User: The target is an ester cyclase from Bradyrhizobium niftali.

Target sequence: MTSAHQLALNEEIVRELYTCIQANRADRFEALVSTEHVDHSNGRHGPAGFAAAVANLHNAYSNFRIELETVVAADDLVVIQWHETGLHTGQFFNLKPTNQPFEARGLNMYRLAHGKIVDSWIAVDPKTFRAQQLAQATLRDAT

Starting minibinder: SKKEKKAKKAKEKHMKKLWKEAKEGDLDIDEAMKWFKDLFRVSRGVPGSSEKYIRFFNFIQFMFRLASDDGFDDDFFFDFDFDFD

In silico complex, binder last:
Amino acid sequence: MTSAHQLALNEEIVRELYTCIQANRADRFEALVSTEHVDHSNGRHGPAGFAAAVANLHNAYSNFRIELETVVAADDLVVIQWHETGLHTGQFFNLKPTNQPFEARGLNMYRLAHGKIVDSWIAVDPKTFRAQQLAQATLRDAT
Amino acid sequence: SKKEKKAKKAKEKHMKKLWKEAKEGDLDIDEAMKWFKDLFRVSRGVPGSSEKYIRFFNFIQFMFRLASDDGFDDDFFFDFDFDFD
């Protein structure tokens, strides 16, 4: 059974993680993310893999901002609801820049062990995908 | 018990609601998060709960992904084991 103190510590680690994600503090991820970390949504490993994913977000979206709307913790898990915004000025995977405002919401789950994040799961709100598909179609029509 | 059967039926009803919303592309992320809050509150400290939380998150993840894609089969939903104690 995870103590109330450990639950609060786990939540604080995840809140600090998001401060560092927004600030693109790649130097901080070795302290917050385990070398054994696996992202079960994209297959990336360790703090370097985590940093690469965050760098992709900052390369794609100028004025990138991300905030936690809700955080809940139980046992060794933390589930968060996030909201991110920015301006879509760079390539993100197969998505060409639209030069339009970007907005997304989602849920992430993290497992923690020994004060570090060891597992991640990501579930992006499907409304985000539909908006991106429309923006890409509009871009193709205009060009 | 009767109480356990009522709780299981309520979980199944809630999951079917999320499924319907996902198929329509209108899955309510706030409702999904509320469900996690309720699950965490009633299951905290129960042995095996972390595996159940992970399976439920994987279900939400699949539902979100499939709501963004065409071709999802209704039978896929009933292949998941969401047996919560």

Reply: Every structure and binding effect discussed here is predicted, and none is measured.

User: The first step gives the binder serine in place of Asp26, methionine in place of Leu27, asparagine in place of Lys37 and glutamine in place of Ile54. Does that favour binding or disfavour it?

Reply: The prediction strongly disfavours it, and no reliable bound arrangement emerges. Originally, Asp26 forms a salt bridge with target Arg130, Lys37 rests on target Thr70 and Val72, and Ile54 lies against target Met109 and Trp121. Leu27 has no lasting contact. Losing a charge pair and putting an amide on a greasy patch could both hurt, but the effects can't be separated.

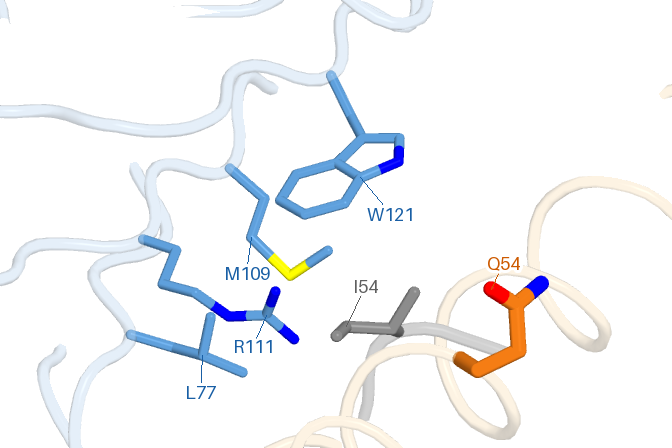
Glutamine in place of Ile54, laid onto the earlier pose near Met109 and Trp121, with the old side chain gray, the new one orange and target residues blue. These views use one predicted model apiece and draw its polar contacts as dashes; the text goes by what most predictions agree on, which may be fewer bonds.

User: With tyrosine in place of Phe40 and tryptophan in place of Phe57, is binding tightened or loosened?

Reply: Greatly loosened, by the look of the prediction, which finds no convincing pose. Phe40, on the binder's second helix, covers target Val72, Ala73, Ala74 and Val79. Phe57, on the third, spans the target's strands at Leu107 to Met109 and Trp121 to Ala123. Both replacements are bigger and add a polar group, so either might spoil a snug fit.

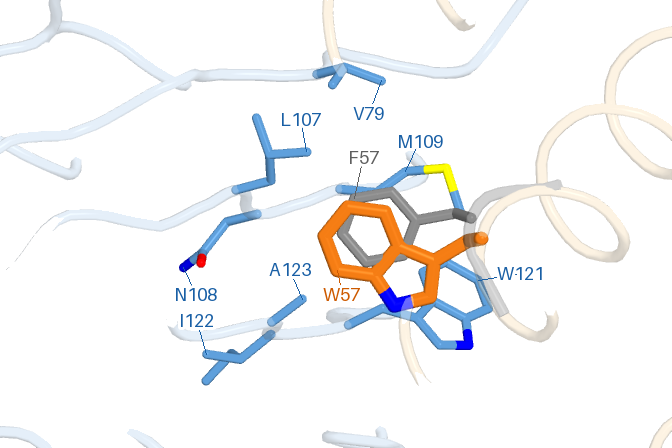
Tryptophan in place of Phe57, with target Leu107, Met109, Trp121 and Ala123.

User: If the binder carried glutamine in place of Leu27 and glutamine in place of Phe57, would binding get stronger?

Reply: No, it is predicted to weaken sharply, again without a dependable pose. Leu27 sits in a loop with no stable hold on the target, so suspicion falls on position 57, where a flexible amide would be a poor substitute for a ring on a largely nonpolar surface.

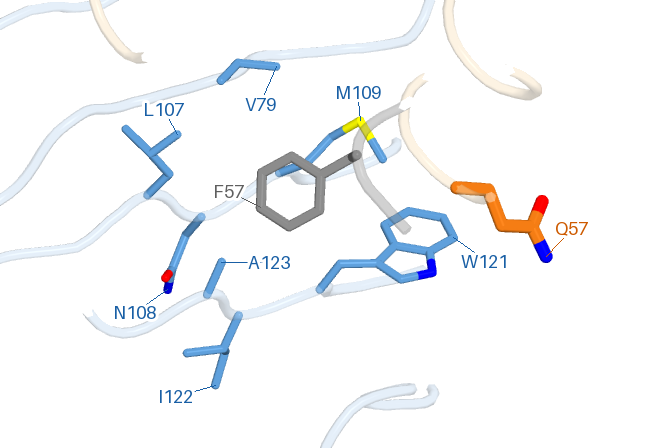
Glutamine in place of Phe57, laid onto the earlier pose beside target Leu107, Met109 and Trp121.

User: Does leucine in place of Ser50, with leucine in place of Gly71, leave binding intact?

Reply: Yes, and it improves predicted binding, so this becomes the running best. Ser50, in the third helix, touches target Leu77 and hydrogen-bonds to target Asp76. Leucine gives up that bond, keeps Leu77 and reaches target Arg111. Loop position 71 makes no steady contact either way. Broader packing at 50 may help, though neither substitution is tested alone.

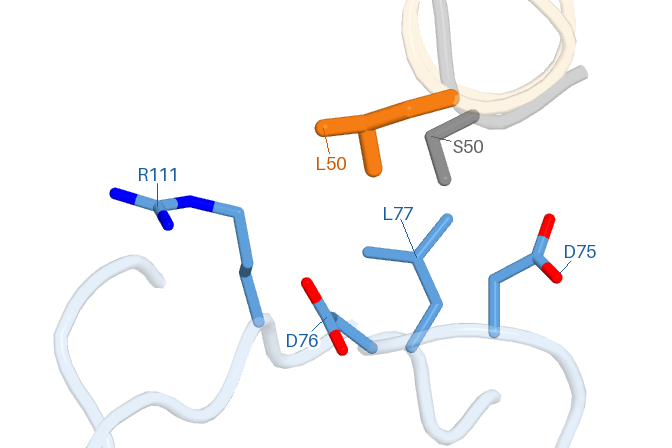
Leucine in place of Ser50, with target Asp76, Leu77 and Arg111.

User: True or false: a variant with lysine in place of Gly45 would outperform the running best.

Reply: False, it is expected to underperform. Gly45 grazes target Asp75, but lysine finds no lasting partner, although binder Arg44 gains a hydrogen bond to the backbone of target Ala73. The contacts don't explain the loss; perhaps this loop needs glycine's flexibility.

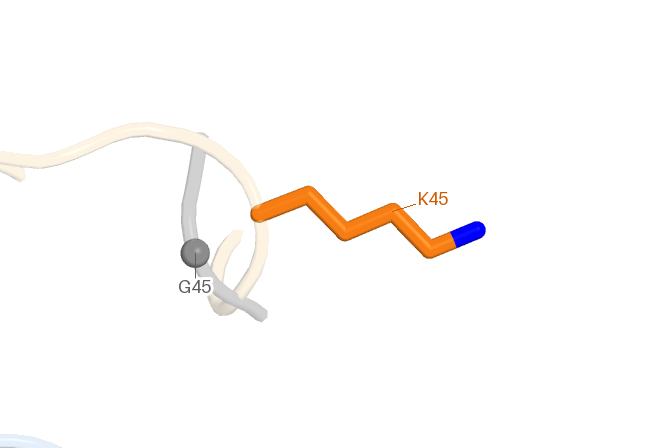
Lysine in place of Gly45, with the old binder laid onto the new pose and no target residue close enough to draw.

User: What's the verdict on leucine in place of Phe64?

Reply: Unfavourable, with weaker predicted binding. This third-helix ring lies along the target from Ala123 to Pro126, whereas leucine holds only Pro126. Binder Ala67 also loses a backbone hydrogen bond to target Arg130. Being hydrophobic seems insufficient here without the ring's reach.

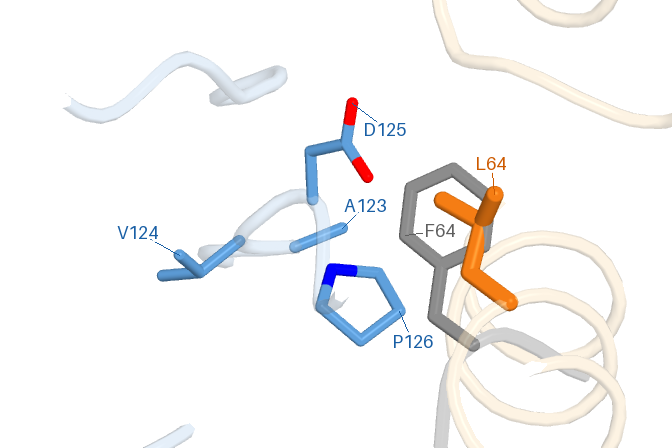
Leucine in place of Phe64, with target Ala123, Val124, Asp125 and Pro126.

User: Does isoleucine in place of Phe36 favour binding or disfavour it?

Reply: It favours it in the model, and joins the running best. Both side chains pack from the second helix onto target Val79, but their surroundings change. Binder Tyr53 gains target Ala74 and Asp75, and binder Gln61 gains target Trp121, while other contacts lapse, including binder Leu50 with target Arg111. The smaller residue may let the helices settle differently.

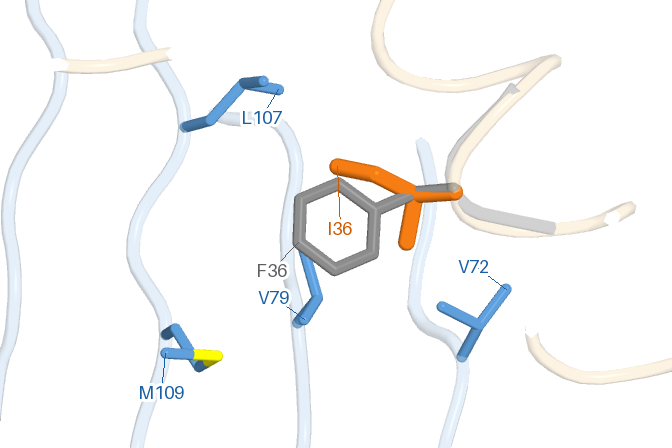
Isoleucine in place of Phe36, with target Val72, Val79, Leu107 and Met109.

User: Take aspartate in place of Glu31, lysine in place of Tyr53, valine in place of Ala67 and leucine in place of Asp69. Is binding tightened or loosened?

Reply: Tightened, judging by the prediction, and all four carry forward. Like the tyrosine, Lys53 lies on target Ala74 and Leu77, but its positive tip forms a salt bridge with target Asp75. Val67 keeps target Pro126 while losing the backbone bond to Arg130, Leu69 just brushes target Phe129, and position 31 stays uninvolved. Binder Asp30 loses its salt bridge to target Arg105. The new charge pair is a plausible contributor, but the gain belongs to the set.

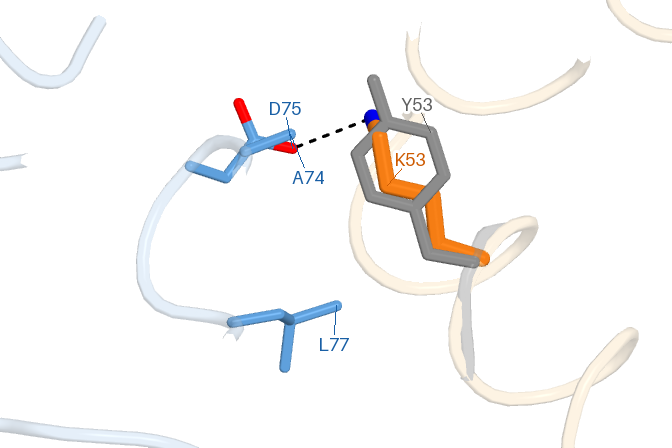
Lysine in place of Tyr53, with target Ala74, Asp75 and Leu77.

User: If the binder carried glutamate in place of Ala32, would binding get stronger?

Reply: No, the model has it weakening instead. Alanine, in the second helix, skims target Leu107, and glutamate makes no steady contact. Binder Asp30 regains its salt bridge, but binder Phe40 trades target Val72 for Met109, and binder Gln61 leaves target Trp121. A charge beside this hydrophobic patch may unsettle the packing.

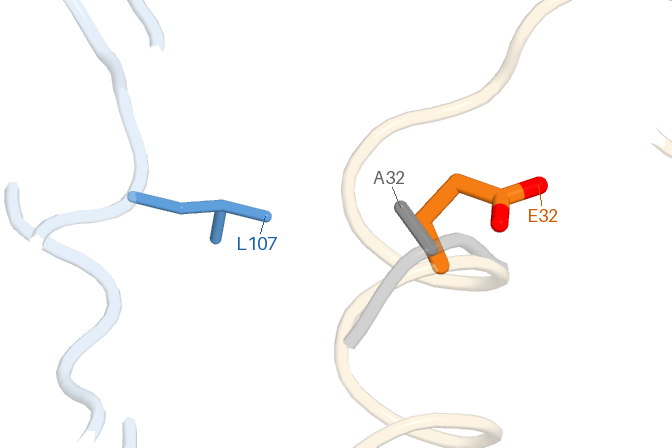
Glutamate in place of Ala32, with target Leu107.

User: Does binding stay intact with methionine in place of Ile36, tyrosine in place of Arg44, tyrosine in place of Phe57 and lysine in place of Leu69?

Reply: No, predicted binding is badly impaired, with no trustworthy pose. In the running best, Arg44 and Leu69 only graze target Leu7 and Phe129 respectively, while Ile36 and Phe57 both bear on target Val79. Tyrosine at 57 may bury a hydroxyl without a partner, though the other substitutions could share the blame.

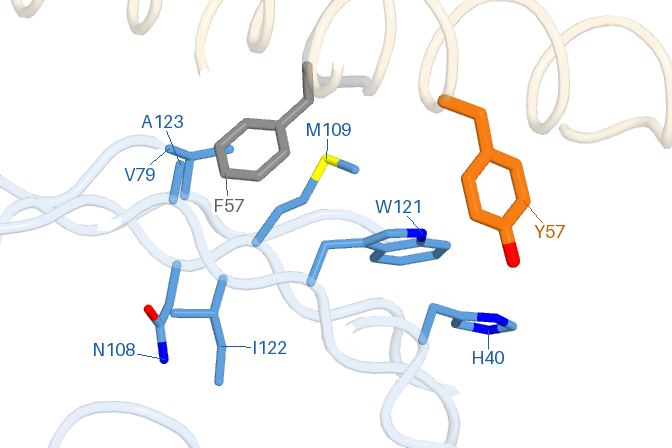
Tyrosine in place of Phe57, laid onto the earlier pose near target Val79, Met109 and Trp121.

User: True or false: isoleucine in place of Leu50, with leucine in place of Phe57, would outperform the running best.

Reply: False, it would fall far behind in predicted binding. Ile50 keeps target Leu77 and adds Asp75. Leu57, however, retains only target Met109 and Trp121, giving up Val79, Leu107, Asn108 and Ala123. That shrunken footprint is the likelier cause, as leucine can't cover what a flat ring does.

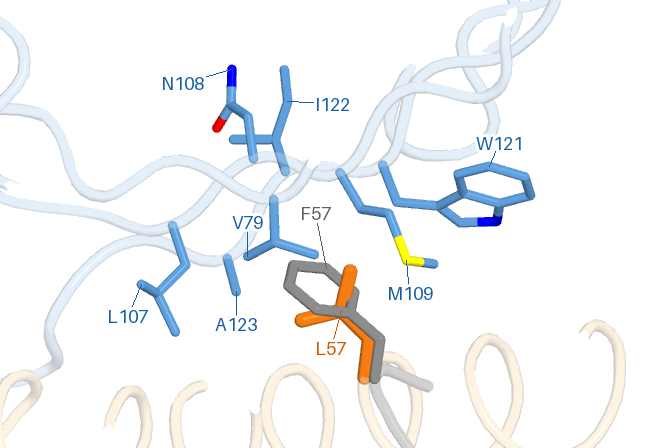
Leucine in place of Phe57, with target Val79, Leu107, Met109, Trp121 and Ala123.

User: What's the verdict on glutamine in place of Ser49, alanine in place of Leu50, leucine in place of Ile54 and methionine in place of Phe57?

Reply: Very unfavourable, with much weaker computed binding. Gln49 loses serine's faint touch on target Asp75, and positions 50 and 54 both let go of target Leu77. Met57 reaches target Leu107 to Met109 and Trp121, but misses Val79 and Ala123. The third helix seems to lose its grip in several places at once.

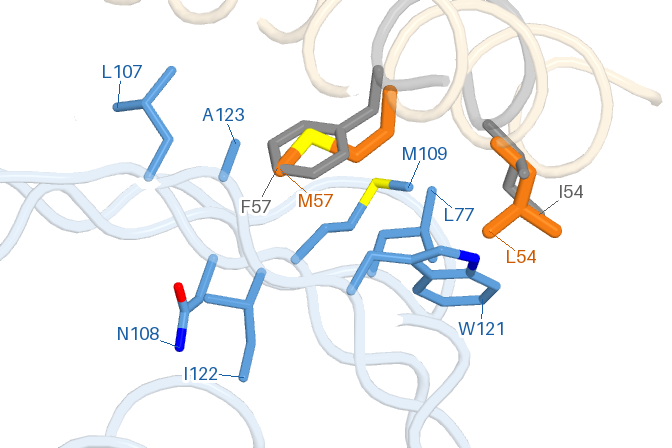
Methionine in place of Phe57 and leucine in place of Ile54, with target Leu77, Leu107, Met109 and Trp121.

User: Does leucine in place of Phe56 favour binding or disfavour it?

Reply: Neither, the prediction suggests, so the running best stands. Although next to Phe57, this position has no steady target contact with either side chain, which may explain its tolerance. Shifts elsewhere, including a salt bridge from binder Asp26 to target Lys127, bring no net gain.

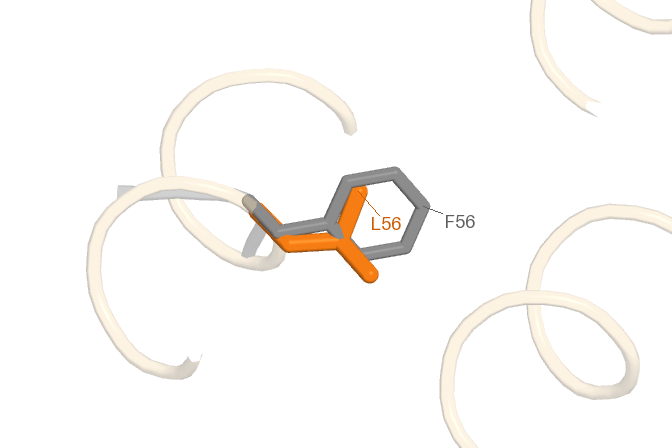
Leucine in place of Phe56, with no target residue close enough to draw.

User: With asparagine in place of Lys37, methionine in place of Phe40, valine in place of Ile54 and leucine in place of Phe64, is binding tightened or loosened?

Reply: Severely loosened, it appears, with no credible complex predicted. All four original residues touch the target: Lys37 at Val72, Phe40 from Val72 across to Val79, Ile54 at Leu77, Met109 and Trp121, and Phe64 around Pro126. Leucine at 64 is already unfavourable alone, and trimming the others probably compounds the loss.

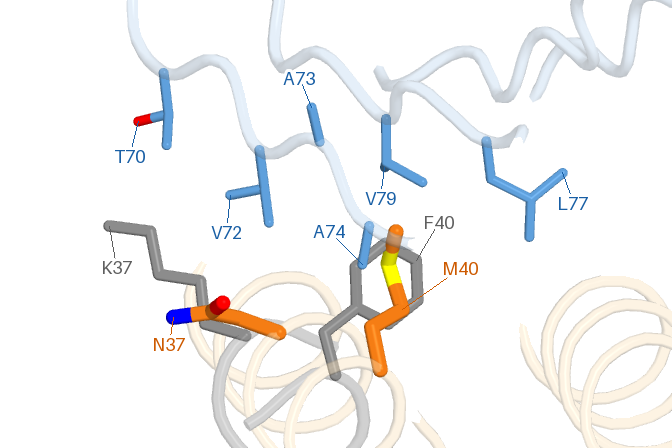
Methionine in place of Phe40 and asparagine in place of Lys37, with target Val72, Ala74, Leu77 and Val79.

User: If the binder carried phenylalanine in place of Lys11, would binding get stronger?

Reply: Yes, it is predicted to get stronger, and the substitution enters the running best. Position 11, in the first helix, has no steady contact with the target before or after. Yet binder Ile29 regains its packing on target Arg105, and binder Asp30 its salt bridge there. The effect looks indirect, perhaps through the binder's own fold.

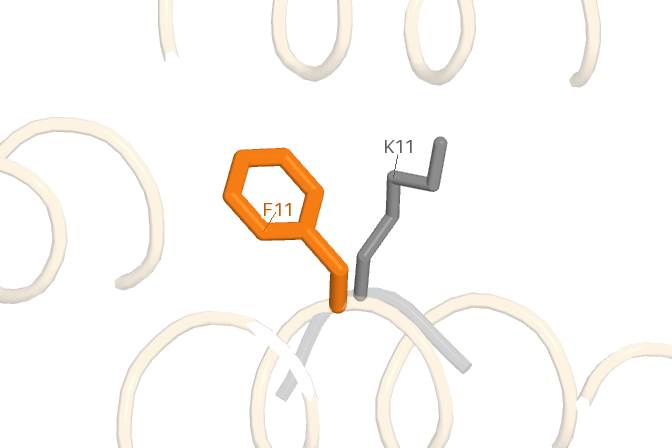
Phenylalanine in place of Lys11, with no target residue close enough to draw.

User: Does glutamine in place of Leu50 leave binding intact?

Reply: Yes, predicted binding is essentially untouched, and leucine stays. Glutamine keeps target Leu77, adds Asp75 and hydrogen-bonds to Asp76. This site, where a nonpolar residue borders acidic ones, evidently accepts a polar side chain as well as a hydrophobic one.

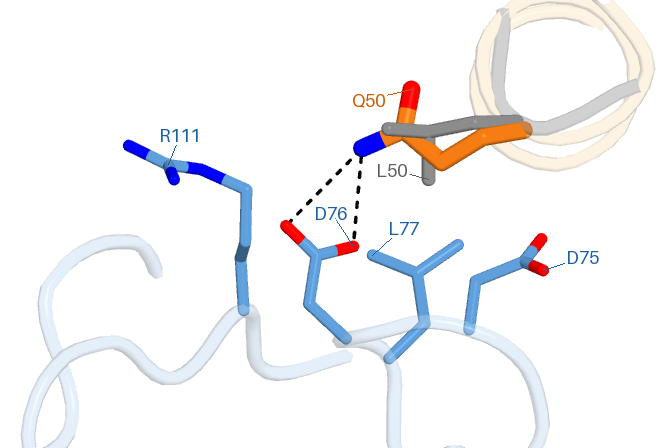
Glutamine in place of Leu50, with target Asp75, Asp76 and Leu77.

User: True or false: valine in place of Ile29, phenylalanine in place of Leu50, valine in place of Ile54 and leucine in place of Phe64 would together outperform the running best.

Reply: False, the variant is modelled to underperform, and its pose shifts. Phe50 extends to target Arg111 and Trp121, but Val29 loses target Gly106, Val54 swaps target Leu77 and Met109 for Trp121, and Leu64 merely skims the stretch around target Pro126. Binder Gln61 also loses its hydrogen bond to target Ser41. Extra bulk at 50 apparently can't offset the shorter side chains.

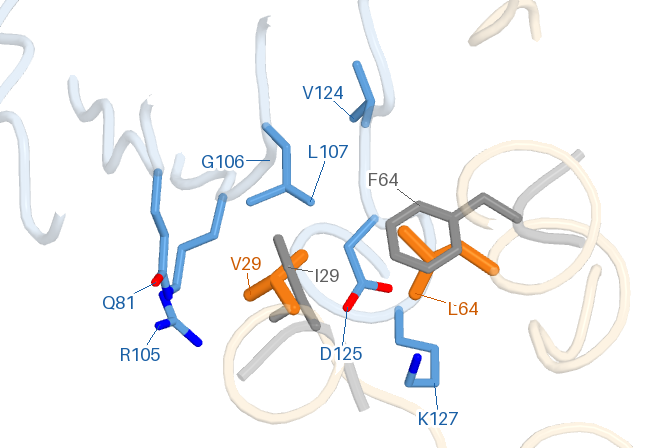
Valine in place of Ile29 and leucine in place of Phe64, with target Arg105, Gly106, Leu107 and Asp125.

User: What's the verdict on valine in place of Ser68?

Reply: Neutral. Predicted binding is about unchanged, so serine remains. Late in the third helix, valine keeps target Phe129 and adds Pro126, while binder Lys53 slips off target Ala74. More nonpolar contact at this edge seems to buy little.

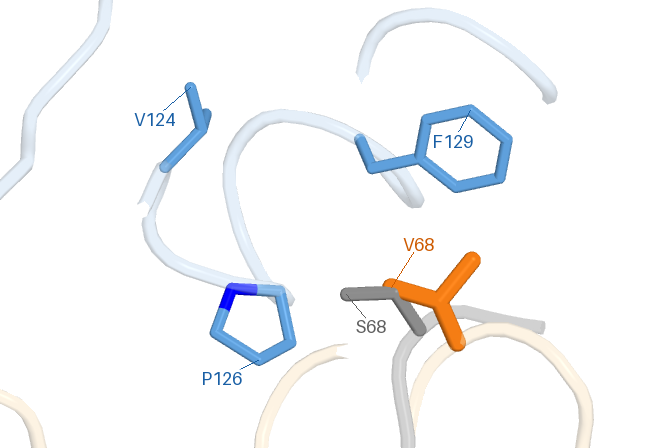
Valine in place of Ser68, with target Val124, Pro126 and Phe129.

User: Does methionine in place of Ile54, with tyrosine in place of Ser68, favour binding or disfavour it?

Reply: Neither, going by the model, and the pair isn't kept. Met54 preserves target Leu77 and Met109 and adds Trp121, while Tyr68 meets target Phe129 just as serine does. Both sites appear to have room for these longer side chains without rewarding them.

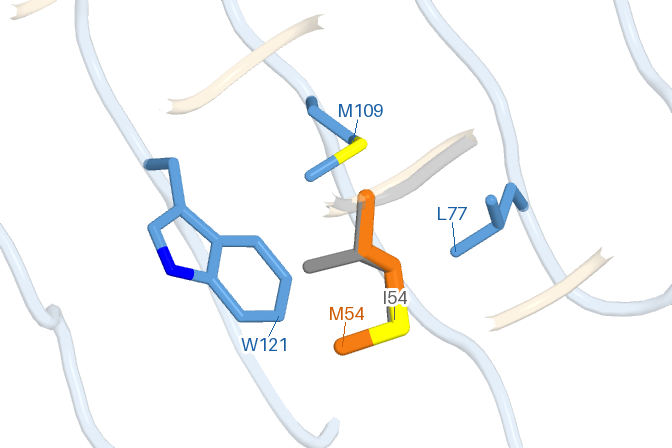
Methionine in place of Ile54, with target Leu77, Met109 and Trp121.

User: Which design comes out best overall?

Reply: The running best from the step that introduces Phe11. It also carries Asp31, Ile36, Leu50, Lys53, Val67, Leu69 and Leu71, and is predicted to bind far better than the start, with a confidently modelled interface.

Final sequence: SKKEKKAKKAFEKHMKKLWKEAKEGDLDIDDAMKWIKDLFRVSRGVPGSLEKKIRFFNFIQFMFRLVSLDLFDDDFFFDFDFDFD

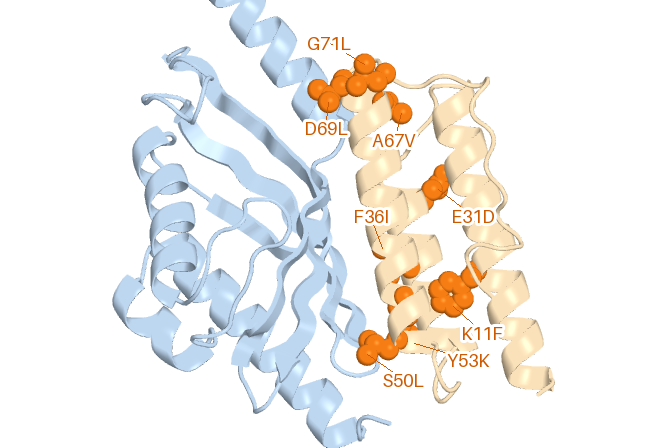
The final complex, with the target pale blue, the binder pale orange and side chains that differ from the start as orange spheres.

User: What does this target want from a binder?

Reply: The predictions favour two helices laying nonpolar side chains across the target's strands. On the third helix, keep Phe57 over target Leu107, Met109 and Trp121, and Phe64 along target Ala123 to Pro126. Every variant replacing Phe57 fares far worse, though always with other substitutions, and leucine at 64 loses ground by itself. Position 54 suits isoleucine and seems to tolerate methionine.

On the second helix, the best model places Ile29, Met33 and Phe40 on the surface running from target Val72 through Val79 to Leu107, with isoleucine preferred to phenylalanine at 36. Polar links border this core: binder Asp30 to target Gln81 and Arg105, binder Lys53 to target Asp75, and binder Gln61 to target Ser41 and the Ile122 backbone.

Positions 50, 56 and 68 offer some freedom, and phenylalanine at 11 is favoured despite lying outside the interface. The predictions argue against glutamate at 32, lysine at 45, and combinations that shrink the core side chains or make them polar.